Nanobody mutations against a BrnT family toxin

The starting design is a nanobody modelled against a bacterial toxin of the BrnT family. Both chains are numbered sequentially, without an antibody numbering scheme.

Target: MNFEWNELKDQRNYKKHGIFFAEAATALFDPHAIQIPDHDSDSSEERFIALGYSIKSRLLIVVYTIRTYVGKEEVYRIISARKATKTEQKQYEK

Starting design: DVQLQESGGGLVQAGGSLRLSCAASGSISDFFDVGWWRQAPGKEREFVARIAFGTIKSLADSVKGRFTISIDSAENTLALQMNRLKPEDTAVYYCFASNRSEYWGQGTQVTVSS

Backbone model:
Amino acid sequence: MNFEWNELKDQRNYKKHGIFFAEAATALFDPHAIQIPDHDSDSSEERFIALGYSIKSRLLIVVYTIRTYVGKEEVYRIISARKATKTEQKQYEK
Amino acid sequence: DVQLQESGGGLVQAGGSLRLSCAASGSISDFFDVGWWRQAPGKEREFVARIAFGTIKSLADSVKGRFTISIDSAENTLALQMNRLKPEDTAVYYCFASNRSEYWGQGTQVTVSS
């Protein structure tokens, strides 16, 4: 998997949520991660929401898009990330 | 097999309100994603509102501030409160739920007269 993000958004996300996008990307490798489409976007790119454990063993909600550049593999663009709530954790544990 | 049944549709004048409900044959909490889509005559089905993972509410820009989505755990229903209705809200409204599979209701007609 290839990842990208806006560096200023990464810094703001850490300040707000305590989560760097580099850690957030690792949650997408959780073999039990739940990924669903995010339909609240008016953009031409569809967003997704993932619920998965990071390499630091924290359960995260990660918002991302998938971009395909000509002649290249898909790239996962991280938009935001935060720790899951207790309610969201129960959804993961089902 | 999961069955979804919508109710609460009808005819209402512009500026009015309606409340749609969706009953599931199983528990609403068993789904990762629940929501409402709508389809007007001659148009593609479009997203209206959803609740993901029990907590993340999203609404289409065209309905933000007018519609509210909620889960009634006691009644085991998904609800859509529609306020300040406009003629362009006229459509068949479909309940949607997903886990590993996707499930759709049969739809309920909402007609908003000018």

The binder rests mainly on CDR1 and CDR2. Its Phe53 lies across the target's strand residues Ile34, Ile36, Ile49, Leu51 and Ile61, while its framework residues Trp37 and Phe47 meet His39 in a target loop. All structures and outcomes here are computed, with no experimental measurement behind them.

Each step mutates the template, meaning the best design so far, and is compared with it. Mutated residues are the binder's, and the partners they contact are the target's.

Step 1. R50N/S58K changes CDR2, where Arg50 forms a salt bridge with Asp38 and a hydrogen bond to the Pro37 backbone, and Ser58 rests against Asp40. All told, the variant is predicted to bind more strongly, and it becomes the template. Lys58 takes over the Asp38 salt bridge and Asn50 lies against His39. The binder's Asp30 also pairs with Lys94, and its Ala52 reaches Ile36. Position 58 may be a better place from which to meet the acidic loop, though the two mutations share the credit.

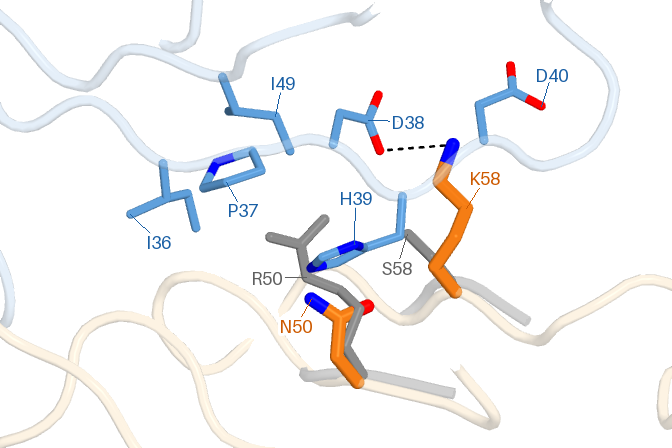
R50N/S58K near target Asp38, His39 and Asp40, with old side chains gray, new ones orange and target residues blue. In every panel, a dashed line is a polar contact in that particular model; the description keeps to bonds found in a majority of the models.

Step 2. K58Y replaces the CDR2 lysine paired with Asp38. Predicted affinity drops sharply. Tyr58 lies against Asp40 but cannot form a salt bridge, which suggests that this loop rewards positive charge more than bulk.

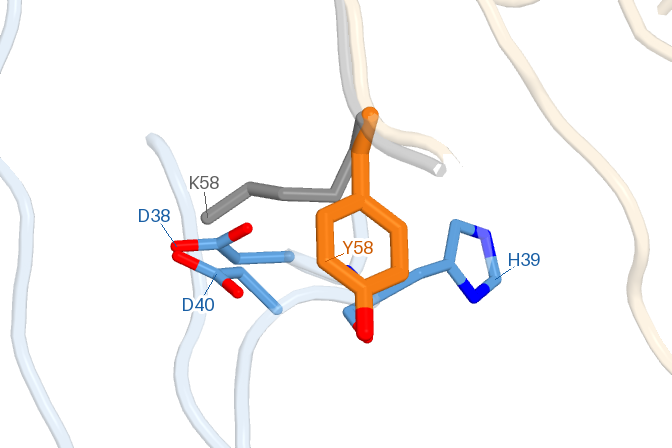
K58Y near target Asp38, His39 and Asp40.

Step 3. F31A/F53W alters CDR1's Phe31, whose backbone hydrogen-bonds to Gln91, and CDR2's Phe53, which covers the hydrophobic strands. With both in place, the binder is expected to bind far worse. No reliable binding mode emerges. Tryptophan may crowd the patch, or alanine may leave CDR1 unsupported.

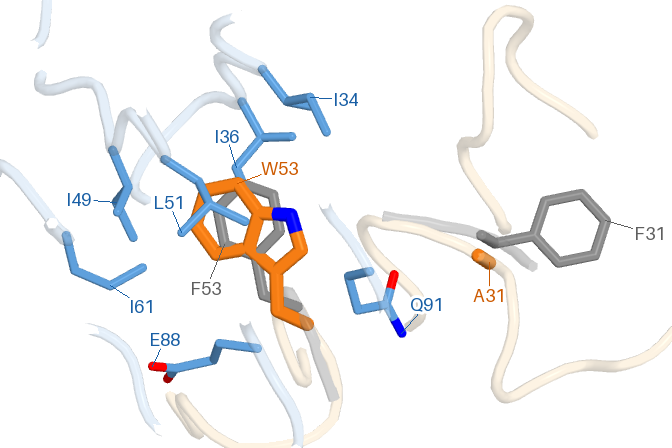
F31A/F53W near target Ile34, Ile36, Leu51 and Gln91.

Step 4. F32L/N50L puts leucine at CDR1's contact with Ile34 and CDR2's contact with His39. The pair greatly weakens predicted binding, and the complex cannot be placed with confidence. Losing the aromatic ring or the polar amide could each be responsible.

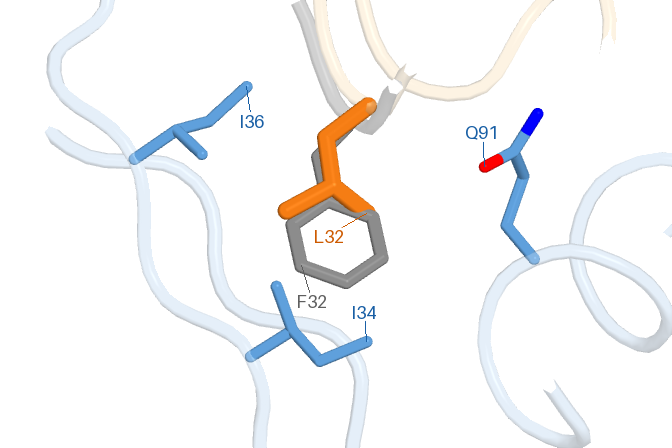
F32L near target Ile34, Ile36 and Gln91.

Step 5. N50L/A52L changes two CDR2 residues, Asn50 against His39 and Ala52 against Ile36. Predicted binding is severely impaired, with no dependable pose. Leu52 may be too large for its space. Leu50 is common to this step and the previous one, but is never tested alone.

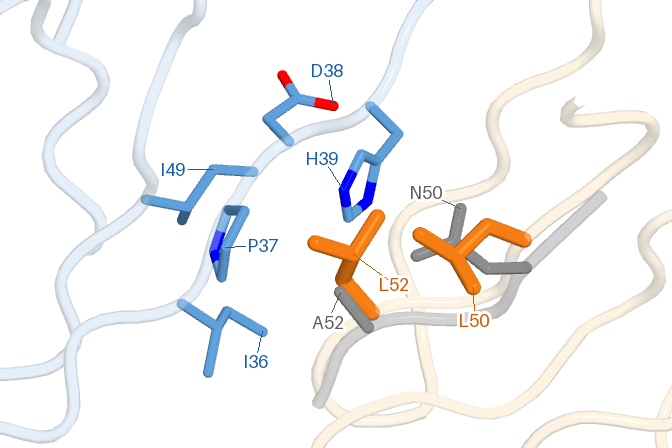
N50L/A52L near target Ile36, His39 and Ile49.

Step 6. N99D changes a CDR3 residue with no lasting target contact. Overall, the variant is predicted to bind about as before, and the template stays. Asp99 also remains clear of the target, which probably explains the tolerance. The binder's Ala52 loses its contact with Ile36 at no evident cost.

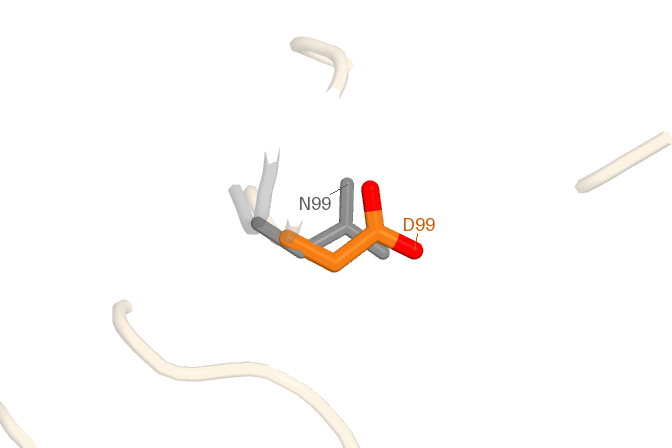
N99D, with no target residue near enough to be drawn.

Step 7. F32D replaces the CDR1 ring that rests on Ile34. Computed affinity falls steeply, and the binder's placement becomes uncertain. A likely reason is that a carboxylate gives up both water and nonpolar packing when set against isoleucine.

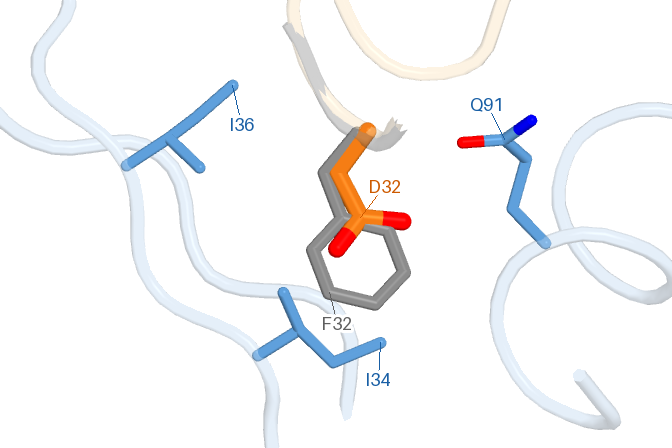
F32D laid onto the template's pose, near target Ile34, Ile36 and Gln91.

Step 8. D30A/F53Y changes CDR1's Asp30, paired with Lys94, and CDR2's Phe53 on the strands. With these in place, predicted binding is about the same, and neither is carried forward. Ala30 has no stable contact. Tyr53 keeps the ring's packing and adds hydrogen bonds to the backbones of Ile34 and Ile49. These may offset the lost salt bridge, or both effects may be small.

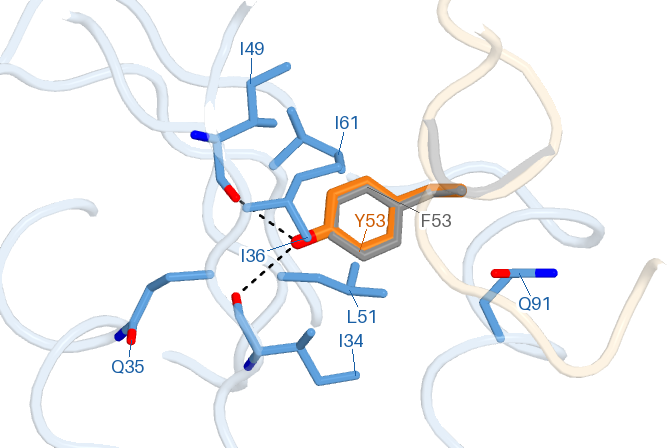
F53Y near target Ile34, Ile36, Ile49 and Leu51.

Step 9. D30R/T55D reverses the CDR1 charge facing Lys94 and replaces CDR2's Thr55, which lies against helix residues Thr87 and Glu88 and hydrogen-bonds to the latter. The pair strengthens predicted binding and becomes the template. Arg30 only grazes Lys94. Asp55 keeps the helix packing and hydrogen-bonds to Thr85, and the binder's Phe53 now reaches Glu88. These gains may outweigh the like charges of Asp55 and Glu88, although this step cannot separate the mutations.

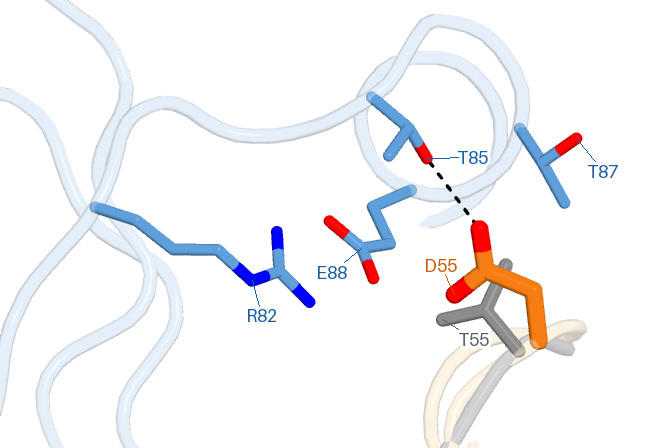
T55D near target Arg82, Thr85, Thr87 and Glu88.

Step 10. F32D is applied to the new template, where Phe32 touches both Ile34 and Gln91. Predicted binding is badly impaired, and no trustworthy pose results. As in step 7, a short charged side chain seems a poor substitute for the ring.

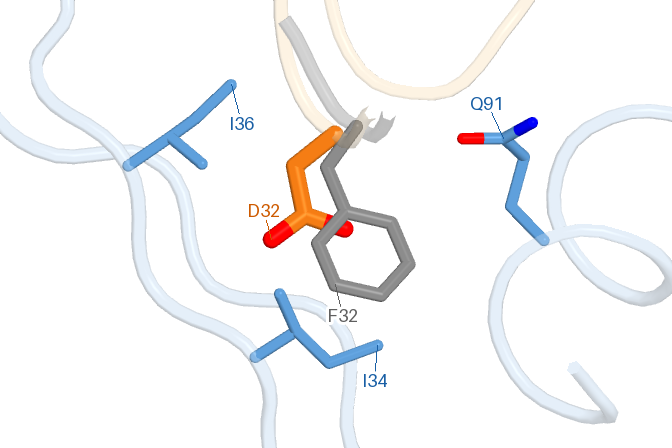
F32D laid onto the template's pose, near target Ile34, Ile36 and Gln91.

Step 11. D55T reverts the CDR2 aspartate that bonds to Thr85 and lies against Thr87 and Glu88. On balance, the variant is predicted to bind more weakly. Thr55 regains its hydrogen bond to Glu88, but the Thr85 bond goes, as does the contact between the binder's Phe53 and Glu88. This isolates Asp55 as beneficial, probably through those two contacts.

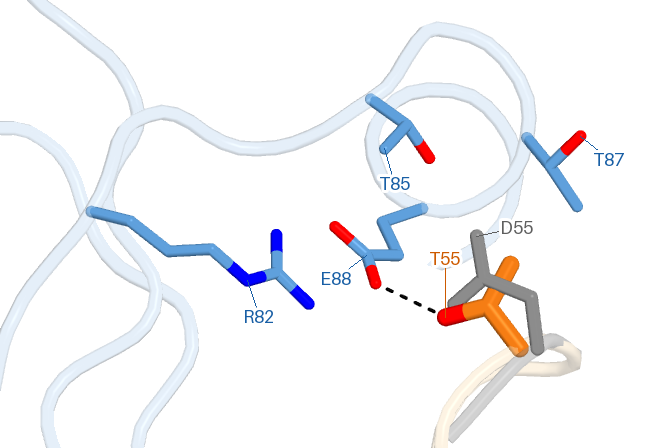
D55T near target Arg82, Thr85, Thr87 and Glu88.

Step 12. F53Y/D55S changes the CDR2 ring on the strands and the aspartate bonded to Thr85. Predicted affinity goes down. Tyr53 again adds backbone hydrogen bonds to Ile34 and Ile49, while Ser55 bonds to Glu88 and loses Thr85 and Thr87. Given step 11, removing Asp55 is the likelier cause.

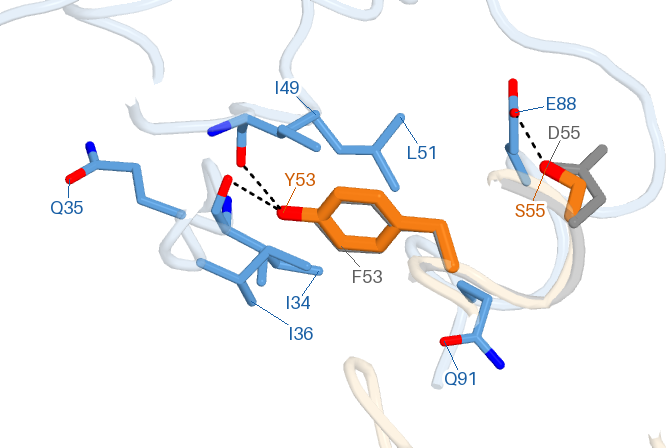
F53Y/D55S near target Ile34, Ile49, Leu51 and Glu88.

Step 13. F31N/D33I alters CDR1, where Phe31 now only brushes Gln91, and Asp33 rests on Ile36 and hydrogen-bonds to His39. With both in place, the binder is expected to bind much worse. The model finds no convincing arrangement. Isoleucine cannot supply the His39 bond, but losing Phe31 could matter as much.

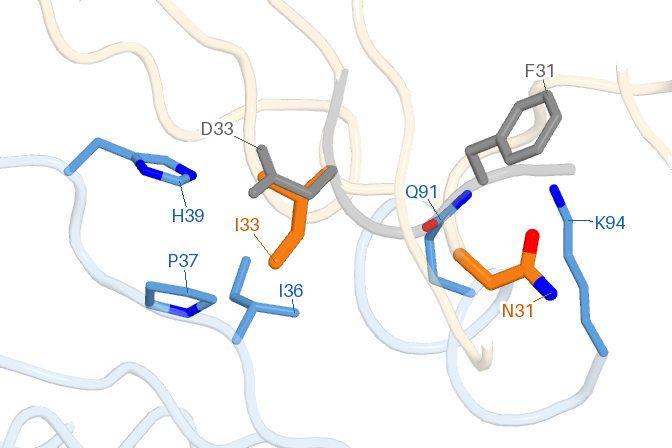
F31N/D33I laid onto the template's pose, near target Ile36, His39 and Gln91.

Step 14. G54L adds a side chain at a CDR2 glycine lightly touching Thr87 and Gln91. The mutation greatly weakens predicted binding. Leu54 presses against Gln91, and the binder's Phe32 loses its own contact there. The loop may need glycine's small size or backbone freedom to sit close to the helix.

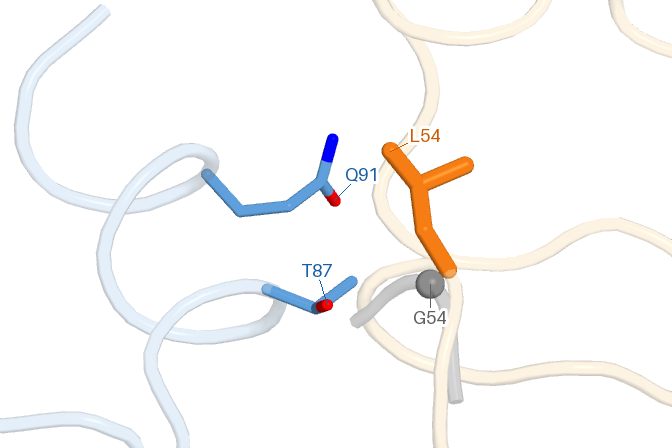
G54L near target Thr87 and Gln91.

Step 15. F31T replaces only the CDR1 phenylalanine that skims Gln91. Predicted binding is heavily impaired. Thr31 touches Gln91 just as lightly, but the pose shifts: the binder's Ser29 loses a backbone hydrogen bond with Lys94, and its Phe32 leaves Gln91. Direct contacts at position 31 do not explain the loss, so the ring may be holding CDR1 in shape.

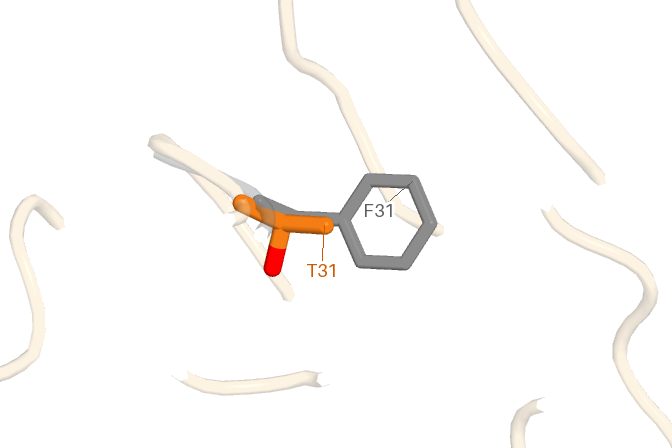
F31T, with no target residue near enough to be drawn.

Step 16. F31S/F53W changes Phe31, at the edge of the interface by Gln91, and Phe53, at its hydrophobic center. Taken together, they are predicted to make binding far weaker, and no pose is well defined. Losing Phe31 could be enough, as step 15 suggests, so the effect of Trp53 remains unresolved.

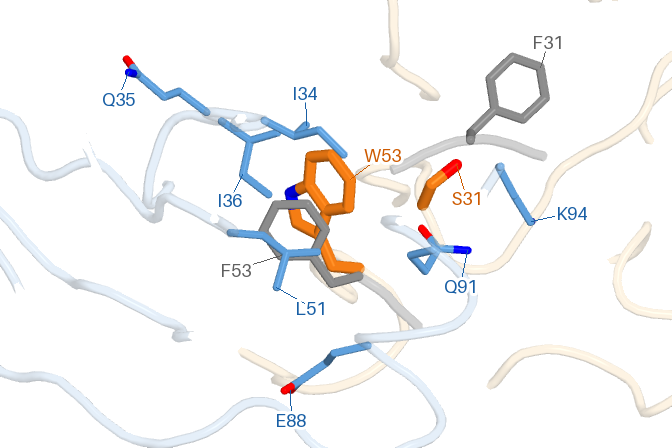
F31S/F53W laid onto the template's pose, near target Ile34, Ile36, Leu51 and Gln91.

Step 17. R30D reverts the CDR1 arginine that grazes Lys94. Predicted affinity rises, and this variant becomes the template. Asp30 restores the salt bridge, apparently outweighing the loss of the backbone hydrogen bond from the binder's Ser29 to Lys94. Together with step 11, this points to Asp55 as the source of the gain in step 9.

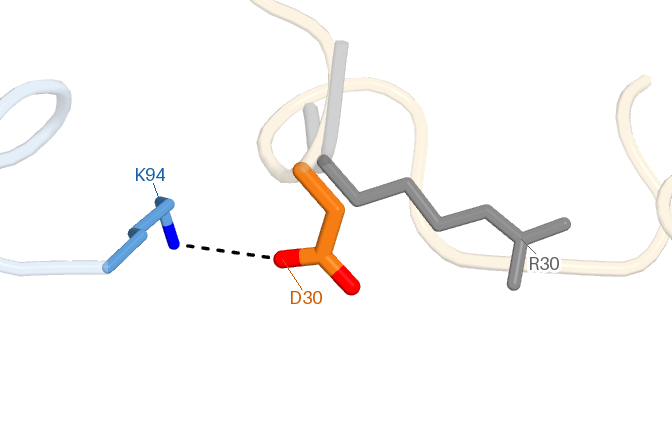
R30D near target Lys94.

Step 18. F32D/N50R replaces CDR1's Phe32, against Ile34 and Gln91, and CDR2's Asn50, against His39. With both in place, the binder is expected to bind worse. Asp32 touches only Ile34. Arg50 keeps the His39 contact, pairs with Asp38 and bonds to the backbones of Pro37 and Asp38, while the binder's Lys58 loses its salt bridge and Phe53 leaves Gln91. Arginine may help hold a pose that F32D alone left uncertain in earlier templates, but it appears to compete with Lys58.

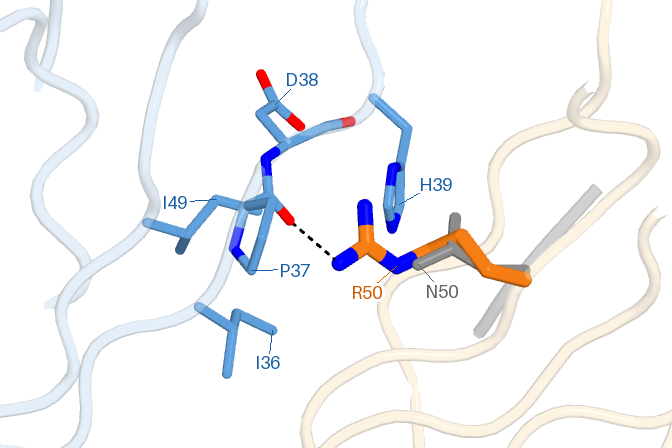
N50R near target Pro37, Asp38 and His39.

The best design is the template from step 17, which carries R50N/T55D/S58K. It is predicted to bind far better than the start, with a confidently modelled interface.

Final design: DVQLQESGGGLVQAGGSLRLSCAASGSISDFFDVGWWRQAPGKEREFVANIAFGDIKKLADSVKGRFTISIDSAENTLALQMNRLKPEDTAVYYCFASNRSEYWGQGTQVTVSS

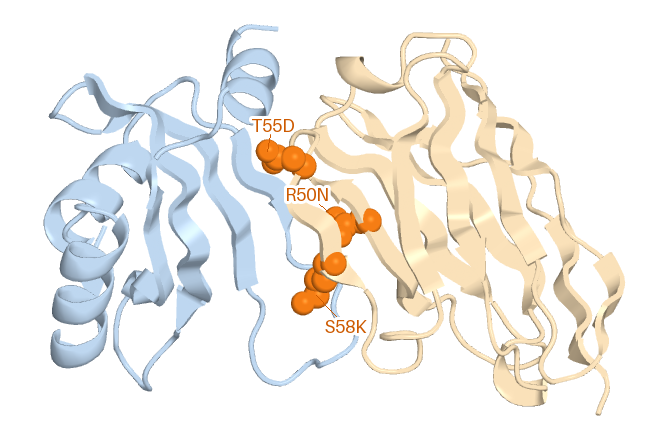
The final complex, with the target pale blue, the binder pale orange and side chains that differ from the start as orange spheres.

The predictions favor an aromatic center surrounded by well-placed polar contacts. The target's hydrophobic strands take Phe53 of the binder, flanked by Phe32 and Ile56. Tyrosine at 53 appears tolerated but shows no demonstrated gain. The target's Asp38 is best met by Lys58, while its His39 is surrounded by the binder's Asp33, Trp37, Phe47 and Asn50. On the helical side, the models prefer Asp55 bonding to the target's Thr85, despite nearby Glu88, and Asp30 pairing with its Lys94. The binder's Phe31 and Gly54 are worth keeping even though they make little direct contact.

Single mutations argue against aspartate at binder position 32, threonine at 31 or 55, leucine at 54, tyrosine at 58 and arginine at 30. Tryptophan at 53, leucine at 32, 50 or 52, and isoleucine at 33 appear only in pairs with poor predicted binding, so they deserve caution although their individual effects are unknown.